Q: What is the target?

A: It is a DsrE family protein from the FCB group of bacteria, possibly just one domain of it.

Q: Here is the target sequence: MAKIAVVIASDTLTIEAMAKVSNALVLVSEAAEQGDELKVIFEGAGTKWIGELEKPTNGLHEPYSKVKNSITGVCHHCAHAFGVANEVKQAGIAFLAEFNNHPSMRTLVQEGYEVILF

And here is the starting minibinder, 83 residues long: NNPMDRPASPADRAHARKNVEHLIRVAEKARPLPADMRRFSRAARAAQDAVDSGRATERELMQHLQYLQSLADDILRKAKERQ

Backbone model:
């Protein structure tokens, strides 16, 4: 029984970033199947992924859809800063604003989560 | 000396190939209008050729994927409008 916080921060601009997000989604799927304590957070430029992943034409759409219910949320500040707040809202995903409109990563560390950044 | 302007790595080419194949499946499943399918097929062939050449940069592969995705998005939008 692991405690895993998957944090997706990679931009949408490169094939390398697509590969990182693909690996993040594999980890989310594995952790969910094992019944781990799981947090899945999009922050920074990674907030741009929600709108892309919602498109059936995105190659990661299927793995995203399978784990979408495991998503904890999206950084409120970051989603607005990158202009993607409407996409997050339309996807039905919660905003996280626990500390100055950001998710509180410190609280996750304090709670014993292994924070893994993608 | 932008990493995007270097030849794509074998791993990046494999990811690009997988994405082109995904886009082809999505577009064909949508039963697009003939003109839209012809445009998409030409773009898909060009993307496949770029991947298979082994000489395309990451920037060139991303440009192919982005264009192909835009064509597929339009195909899906039109298919939804026909429902």
């Amino acid at each position: 029984m692991a405690k895993i916080a998957v944090v997706i921060a990679s931009d949408t601009l490169t094939i390398e970033a697509m590969a990182k997000v693909s690996n993040a989604l594999v980890l989310v799927s594995e952790a969910a199947e094992q019944g781990d304590e799981l947090k899945v957070i999009f922050e920074g430029a990674g907030t741009k992924w929600i709108g892309e992943l919602e498109k059936p034409t995105n190659g990661l759409h299927e793995p995203y859809s399978k784990v979408k219910n495991s998503i904890t949320g999206v950084c409120h500040h970051c989603a607005h800063a990158f202009g993607v707040a409407n996409e997050v809202k339309q996807a039905g995903i919660a905003f996280l604003a626990e500390f100055n409109n950001h998710p509180s990563m410190r609280t996750l560390v304090q709670e014993g989560y292994e924070v893994i950044l993608f | 000396n932008n990493p995007m302007d270097r030849p794509a790595s074998p791993a990046d080419r494999a990811h690009a190939r997988k994405n082109v194949e995904h886009l082809i499946r999505v577009a064909e499943k949508a039963r697009p209008l003939p003109a839209d399918m012809r445009r998409f097929s030409r773009a898909a062939r060009a993307a496949q050729d770029a991947v298979d050449s082994g000489r395309a940069t990451e920037r060139e592969l991303m440009q192919h994927l982005q264009y192909l995705q835009s064509l597929a998005d339009d195909i899906l939008r039109k298919a939804k409008e026909r429902q």

Where do they meet?

A: Binder helices 1 and 3 cover two target patches. One is largely hydrophobic, around L13, T14, I15, M18 and A19. The other is a more polar loop, P56 to G59. All structures and changes in binding here are predicted rather than measured.

Q: Call the best design so far the incumbent, and make each mutation on that binder. What about M4->I with D12->W?

A: This design is predicted to bind far more weakly. In the incumbent, loop residue M4 rests on target T14, and D12 in helix 1 on target I15. The mutant has no reliable placement, so neither mutation can be singled out.

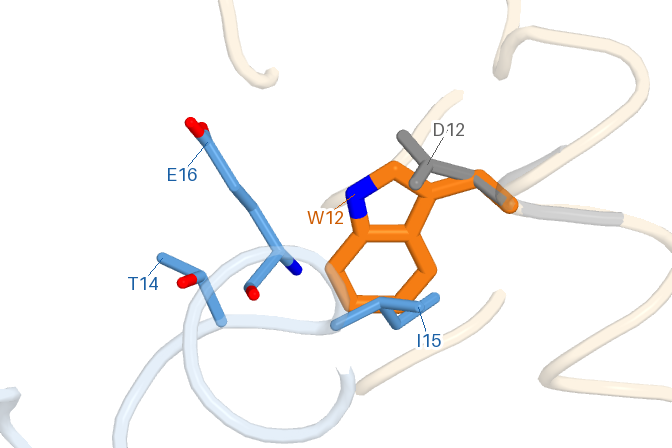
D12->W overlaid on the earlier pose, with the old side chain gray, the new one orange and target T14, I15 and E16 blue. Each close-up shows one of several predicted models, with close polar atoms joined by dashes; a bond that most other predictions lack is treated as absent in the text.

Q: And Q69->M, in helix 3?

A: It scores far below the incumbent. Q69 touches and hydrogen-bonds to target T57. Methionine lacks the amide, which may be why no convincing complex emerges.

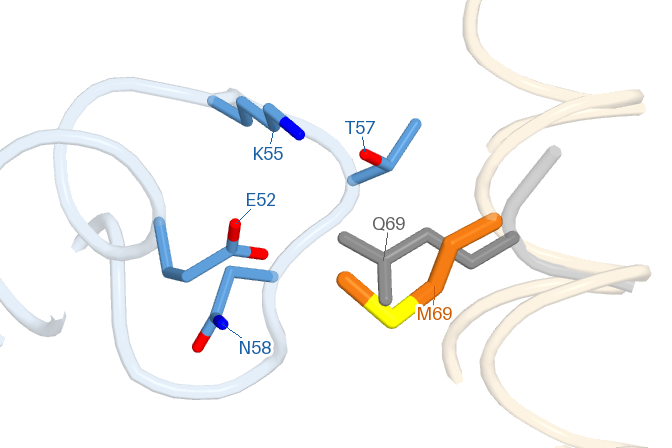
Q69->M with target K55, T57 and N58.

Q: What about Q69->K, D73->E and L76->M together?

A: Predicted binding is reduced. All three original helix 3 residues meet target T57, with Q69 and D73 making hydrogen bonds. Longer side chains may upset that geometry, but their placement is uncertain.

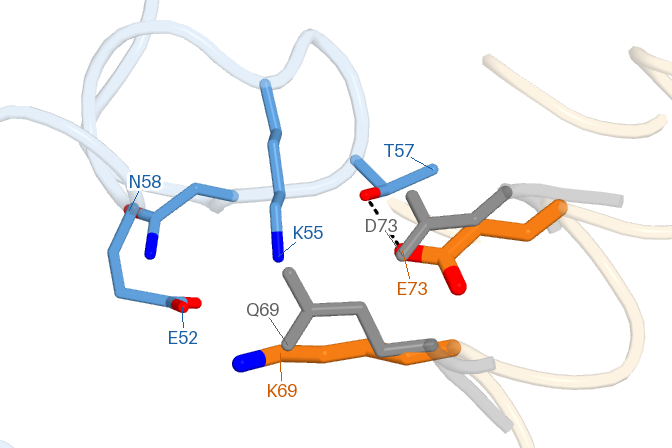
Q69->K and D73->E with target K55, T57 and N58.

Q: How do N19->I, M62->F and A72->L fare?

A: They come out far behind in the prediction. Originally, N19 grazes target M18 and G59, M62 lies on the hydrophobic patch, and A72 sits against target T57. Without a dependable model of the mutant, the cause stays open.

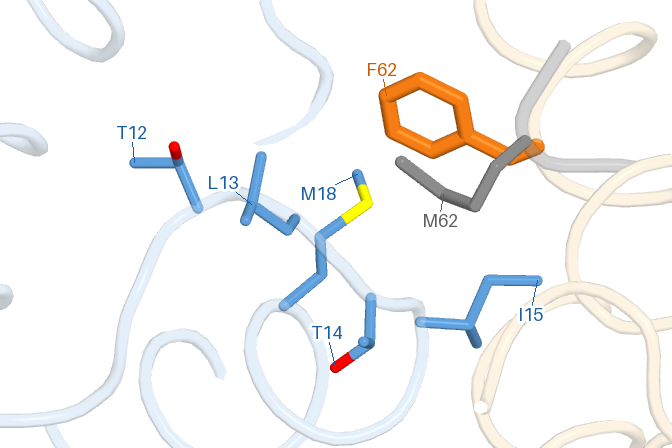
M62->F with target L13, T14, I15 and M18.

Q: What does E58->M do?

A: Predicted binding falls sharply. E58, in helix 3, touches target T14 and I15 and hydrogen-bonds to the I15 backbone. Methionine is a poor acceptor, which may explain why the binder finds no clear seat.

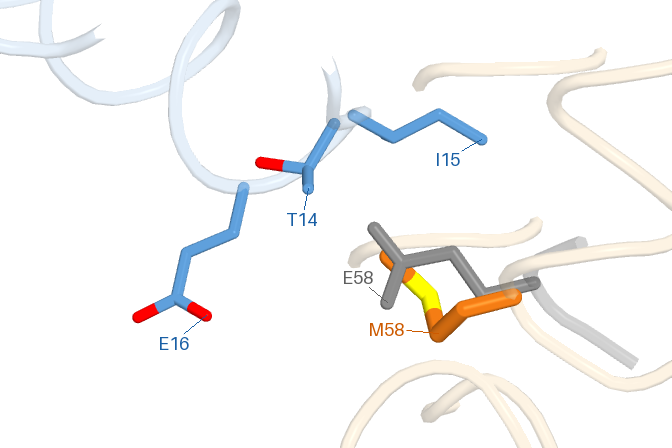
E58->M with target T14, I15 and E16.

Q: And L23->S, E58->R and A72->S?

A: The design scores far below the incumbent. It replaces that same acceptor, along with two nonpolar side chains lying against target T57. Any of these changes could matter, as the new contacts cannot be trusted.

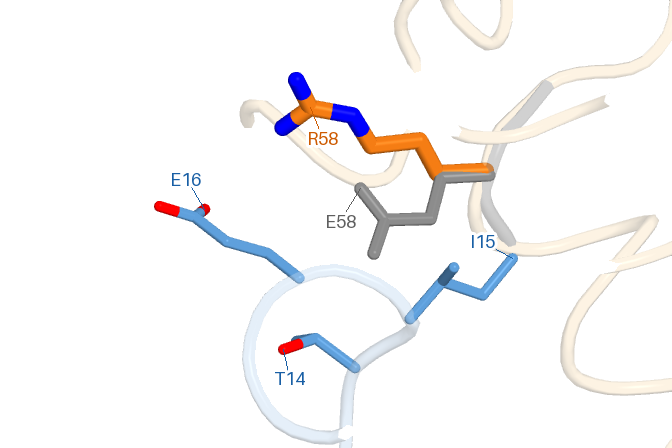
E58->R overlaid on the earlier pose, with target T14, I15 and E16.

Q: What about H15->M, in helix 1?

A: It is predicted to bind far more tightly and becomes the incumbent. Histidine touches target I15 and A19; methionine keeps both and reaches target M18, although binder M62 loses contact with target I15. A flexible, nonpolar side chain probably suits this greasy surface better than a polar ring.

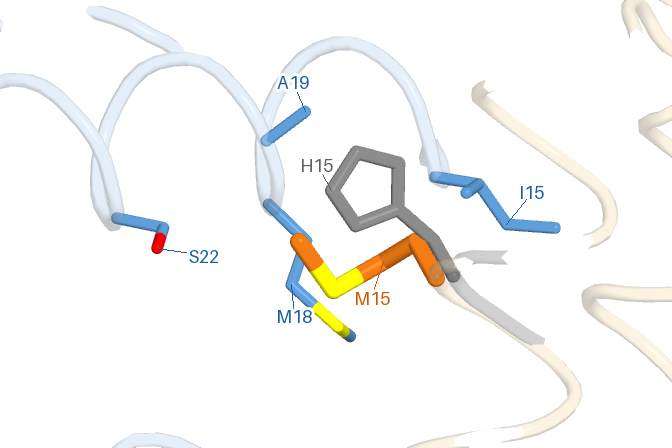
H15->M with target I15, M18, A19 and S22.

Q: How about M4->G with L23->F?

A: The pair comes out behind in the prediction. Glycine gives up the contact with target T14, and phenylalanine only brushes target T57, where leucine sits snugly. Binder H22 gains a bond to the target T57 backbone and binder M62 meets target M18, apparently without making up the loss.

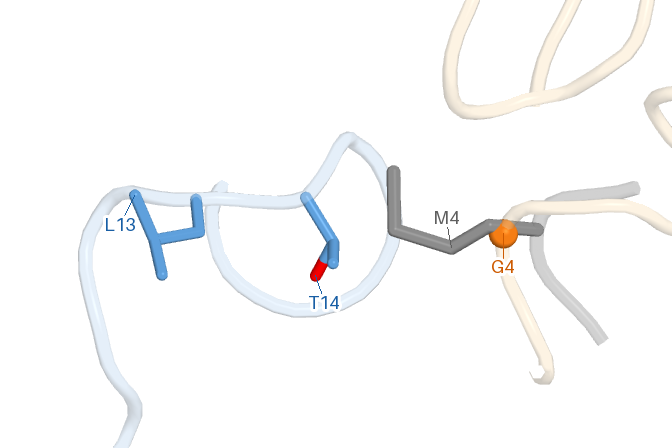
M4->G with target L13 and T14.

Q: And D12->Y alone?

A: Predicted binding is greatly reduced. Aspartate lies against target I15, while the tyrosine design cannot be placed reliably. Given the earlier tryptophan design, the largest rings may be too bulky here.

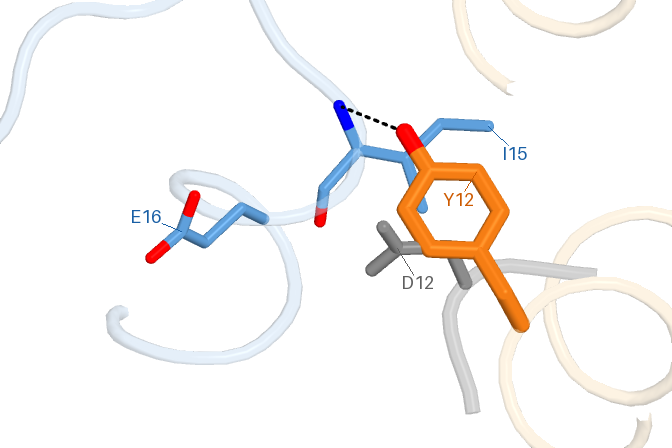
D12->Y with target I15 and E16.

Q: What happens with E58->K?

A: It is predicted to bind much more weakly. In the incumbent, E58 hydrogen-bonds to the backbone of target I15 and E16, despite the nearby negative charge of E16. Lysine forms a salt bridge with target E16 but loses those bonds and the I15 contact. Accepting backbone hydrogen bonds seems to matter more than pairing charges.

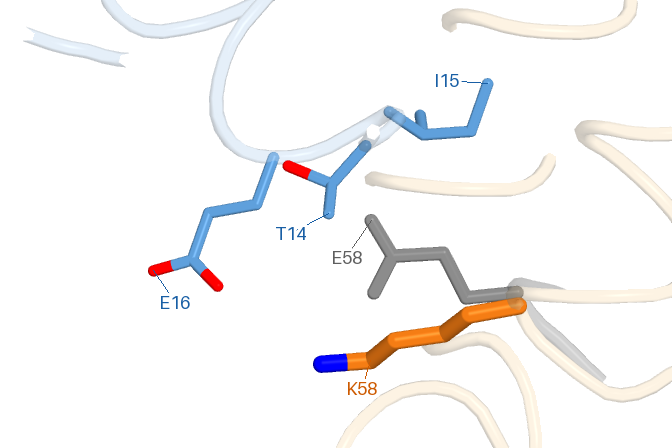
E58->K with target T14, I15 and E16.

Q: What about A16->M with E58->D?

A: Predicted binding is improved, and both mutations are carried forward. In helix 1, methionine settles against target I15, which alanine hardly reaches. Aspartate keeps the backbone bonds and touches target T14, without the close like-charge approach to target E16. Either mutation could be responsible.

Elsewhere, binder D12 meets target E16, binder N19 bonds to the target G59 backbone, and target I15 trades contact with binder L61 and L65 for M62.

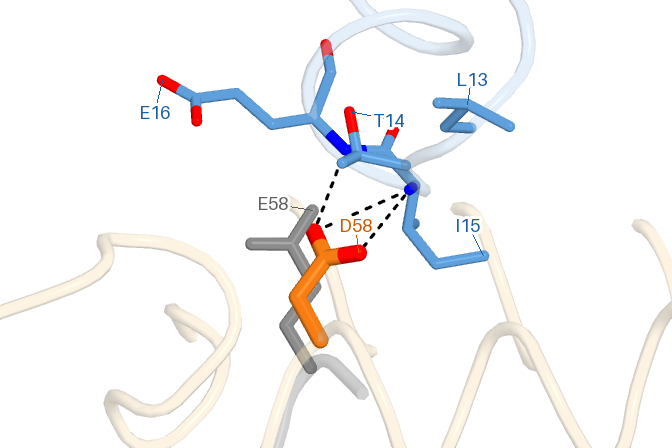
E58->D with target T14, I15 and E16.

Q: How do D12->K, N19->L and A72->L fare?

A: They score far below the incumbent. D12 touches target I15 and E16, and A72 target T57, while leucine cannot reproduce N19's side-chain hydrogen bonding. No trustworthy complex results. Both designs with A72->L do poorly, but both also put a hydrophobic residue at binder position 19, so the effects are inseparable.

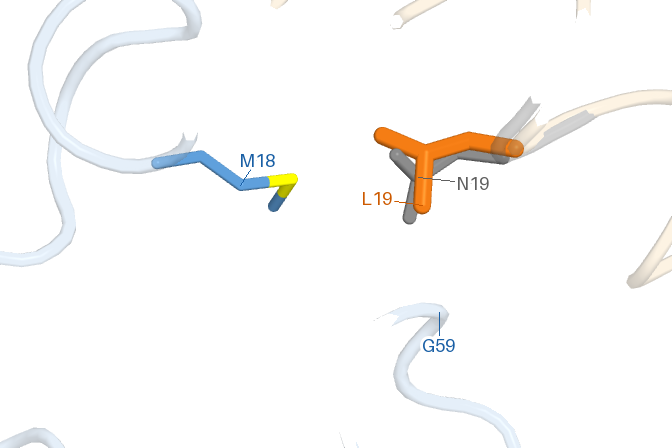
N19->L overlaid on the earlier pose, with target M18 and G59.

Q: And M16->L with D58->L?

A: Predicted binding drops steeply. Both incumbent residues touch target I15, and the mutant's position is unresolved. Losing D58's backbone bonds is a plausible cause, though branching at binder position 16 may contribute.

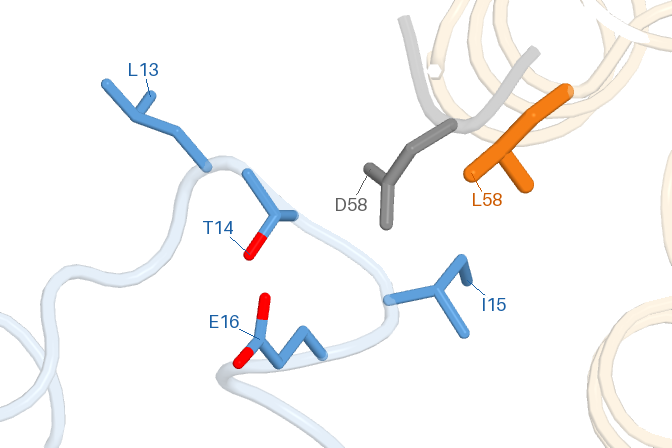
D58->L with target T14, I15 and E16.

Q: What about D12->H, M62->F and A72->G?

A: This design comes out ahead in the prediction and takes over as incumbent. Histidine keeps the contacts with target I15 and E16 and adds a hydrogen bond to E16. Phenylalanine covers target L13, T14 and I15, as methionine does, and extends to M18. Glycine largely withdraws from target T57, while binder L76 gains target P56.

Binder M15 loses target I15, binder D58 loses target T14, and binder N19's hydrogen bond goes. No single mutation can take the credit, but M62->F, earlier part of a losing design, is evidently acceptable in this company.

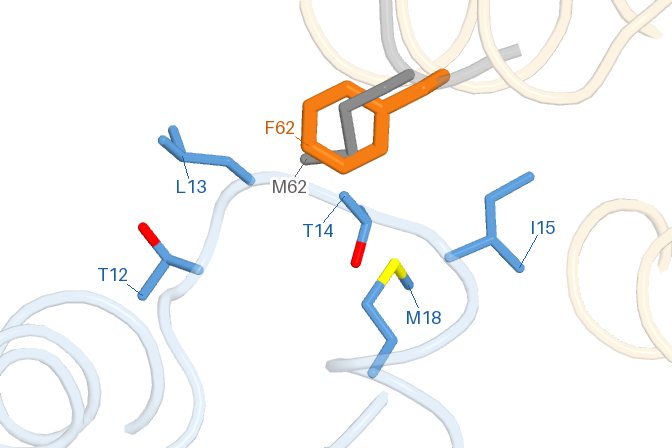
M62->F with target L13, T14, I15 and M18.

Q: How about H22->R, L23->G and L76->Q?

A: Predicted binding is far weaker. Arginine gains a salt bridge with target E62 and a bond to the target G59 backbone, but forfeits histidine's bonds to the backbone of target P56 and N58. Glycine loses target T57, and glutamine keeps it but loses target P56.

Binder V26 and Q69 gain some loop packing, while binder H12, M16 and D58 lose interactions at the other patch. Again, a new salt bridge seems insufficient compensation.

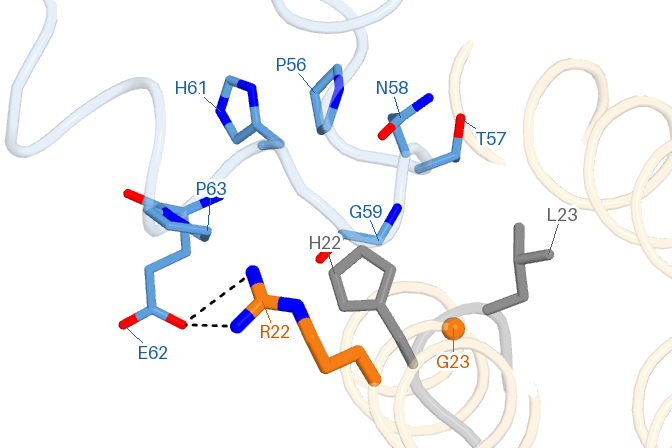
H22->R and L23->G with target P56, T57, N58, G59 and E62.

Q: What does L76->A do alone?

A: It scores below the incumbent. Leucine lies against target P56 and T57, whereas alanine makes no lasting contact, presumably because it is too short.

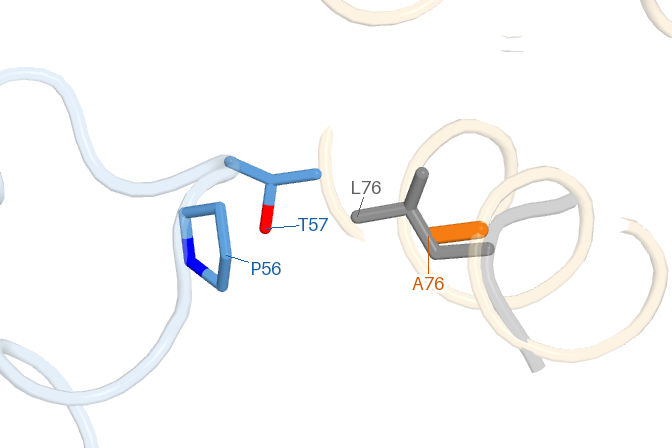
L76->A with target P56 and T57.

Q: And F62->I together with L76->A?

A: Predicted binding is reduced. Isoleucine keeps target T14 and I15 but misses L13 and M18, alanine again loses the loop, and binder H12's bond to target E16 disappears. Since L76->A is unfavorable alone, isoleucine's share is unclear.

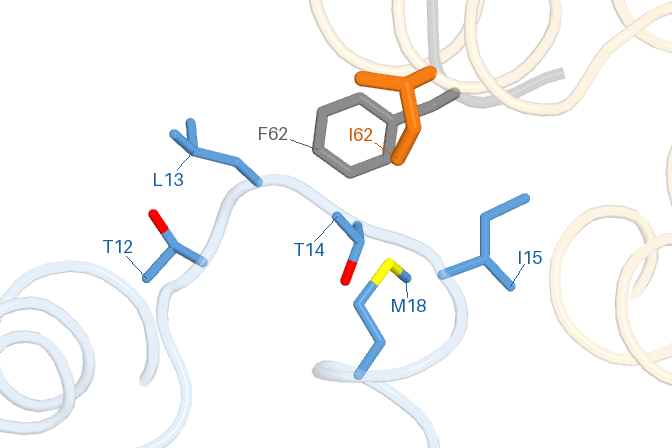
F62->I with target L13, T14, I15 and M18.

Q: What about Q69->L?

A: It comes out far behind in the prediction. Leucine touches target T57 but cannot make glutamine's hydrogen bond to it. Together with Q69->M, this suggests that nonpolar contact is no substitute for that bond.

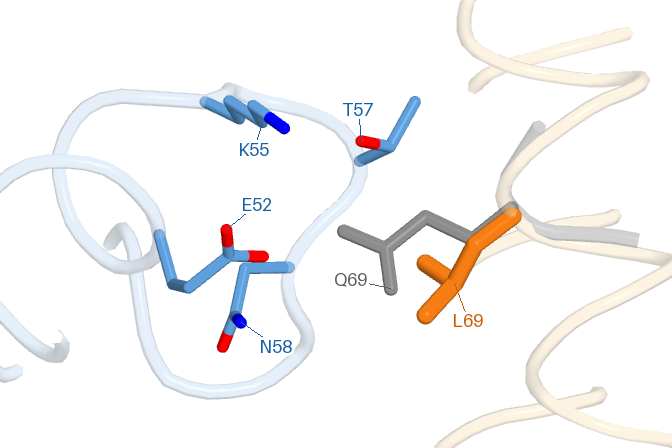
Q69->L with target K55, T57 and N58.

Q: How do L23->F, F62->I and Q69->M fare?

A: They are predicted to bind much more weakly. The mutations replace two partners of target T57 and the ring on the hydrophobic patch, leaving no credible bound arrangement. Q69->M, very costly alone in the starting design, might be enough to explain it.

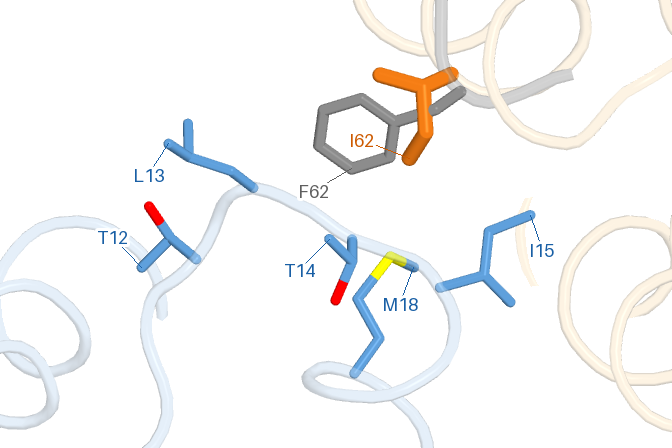
F62->I with target T12, L13, T14, I15 and M18.

Q: Which design is best overall?

A: The one carrying D12->H, H15->M, A16->M, E58->D, M62->F and A72->G. It is predicted to bind far more tightly than the start, with a confidently modelled interface.

Its sequence is: NNPMDRPASPAHRAMMRKNVEHLIRVAEKARPLPADMRRFSRAARAAQDAVDSGRATDRELFQHLQYLQSLGDDILRKAKERQ

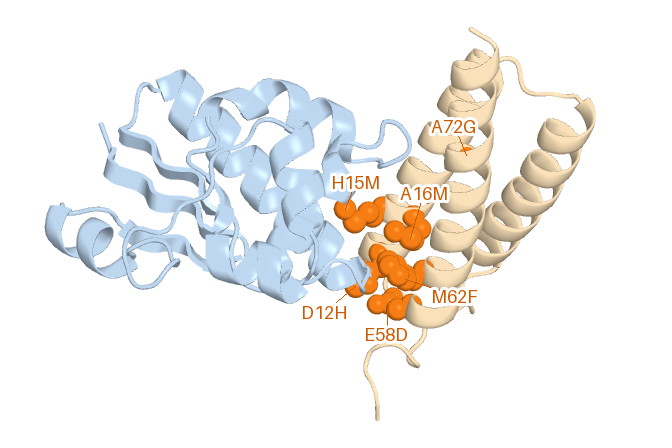
The final complex, with the target pale blue, the binder pale orange and side chains that differ from the start as orange spheres.

Q: So what does this target want from a binder?

A: Over the target patch from L13 to A19, the predictions favor nonpolar side chains with reach. Binder M15 has the clearest support, while M16 and F62 come out ahead in combinations, as does H12, which hydrogen-bonds to target E16. They also favor an acidic residue at binder position 58, probably as an acceptor for the target backbone, although those bonds are not evident in the final model.

At the target loop, they favor keeping binder H22 for backbone hydrogen bonds, Q69 and D73 for bonds to target T57, and L23 and L76 for packing. Binder D73 also pairs with target K55 in the final model.

On the binder, they disfavor tyrosine and perhaps tryptophan at 12, nonpolar or positive residues at 58, nonpolar residues at 69 and shortening at 76. Designs that trade the existing backbone hydrogen bonds for a salt bridge come out far behind in the predictions.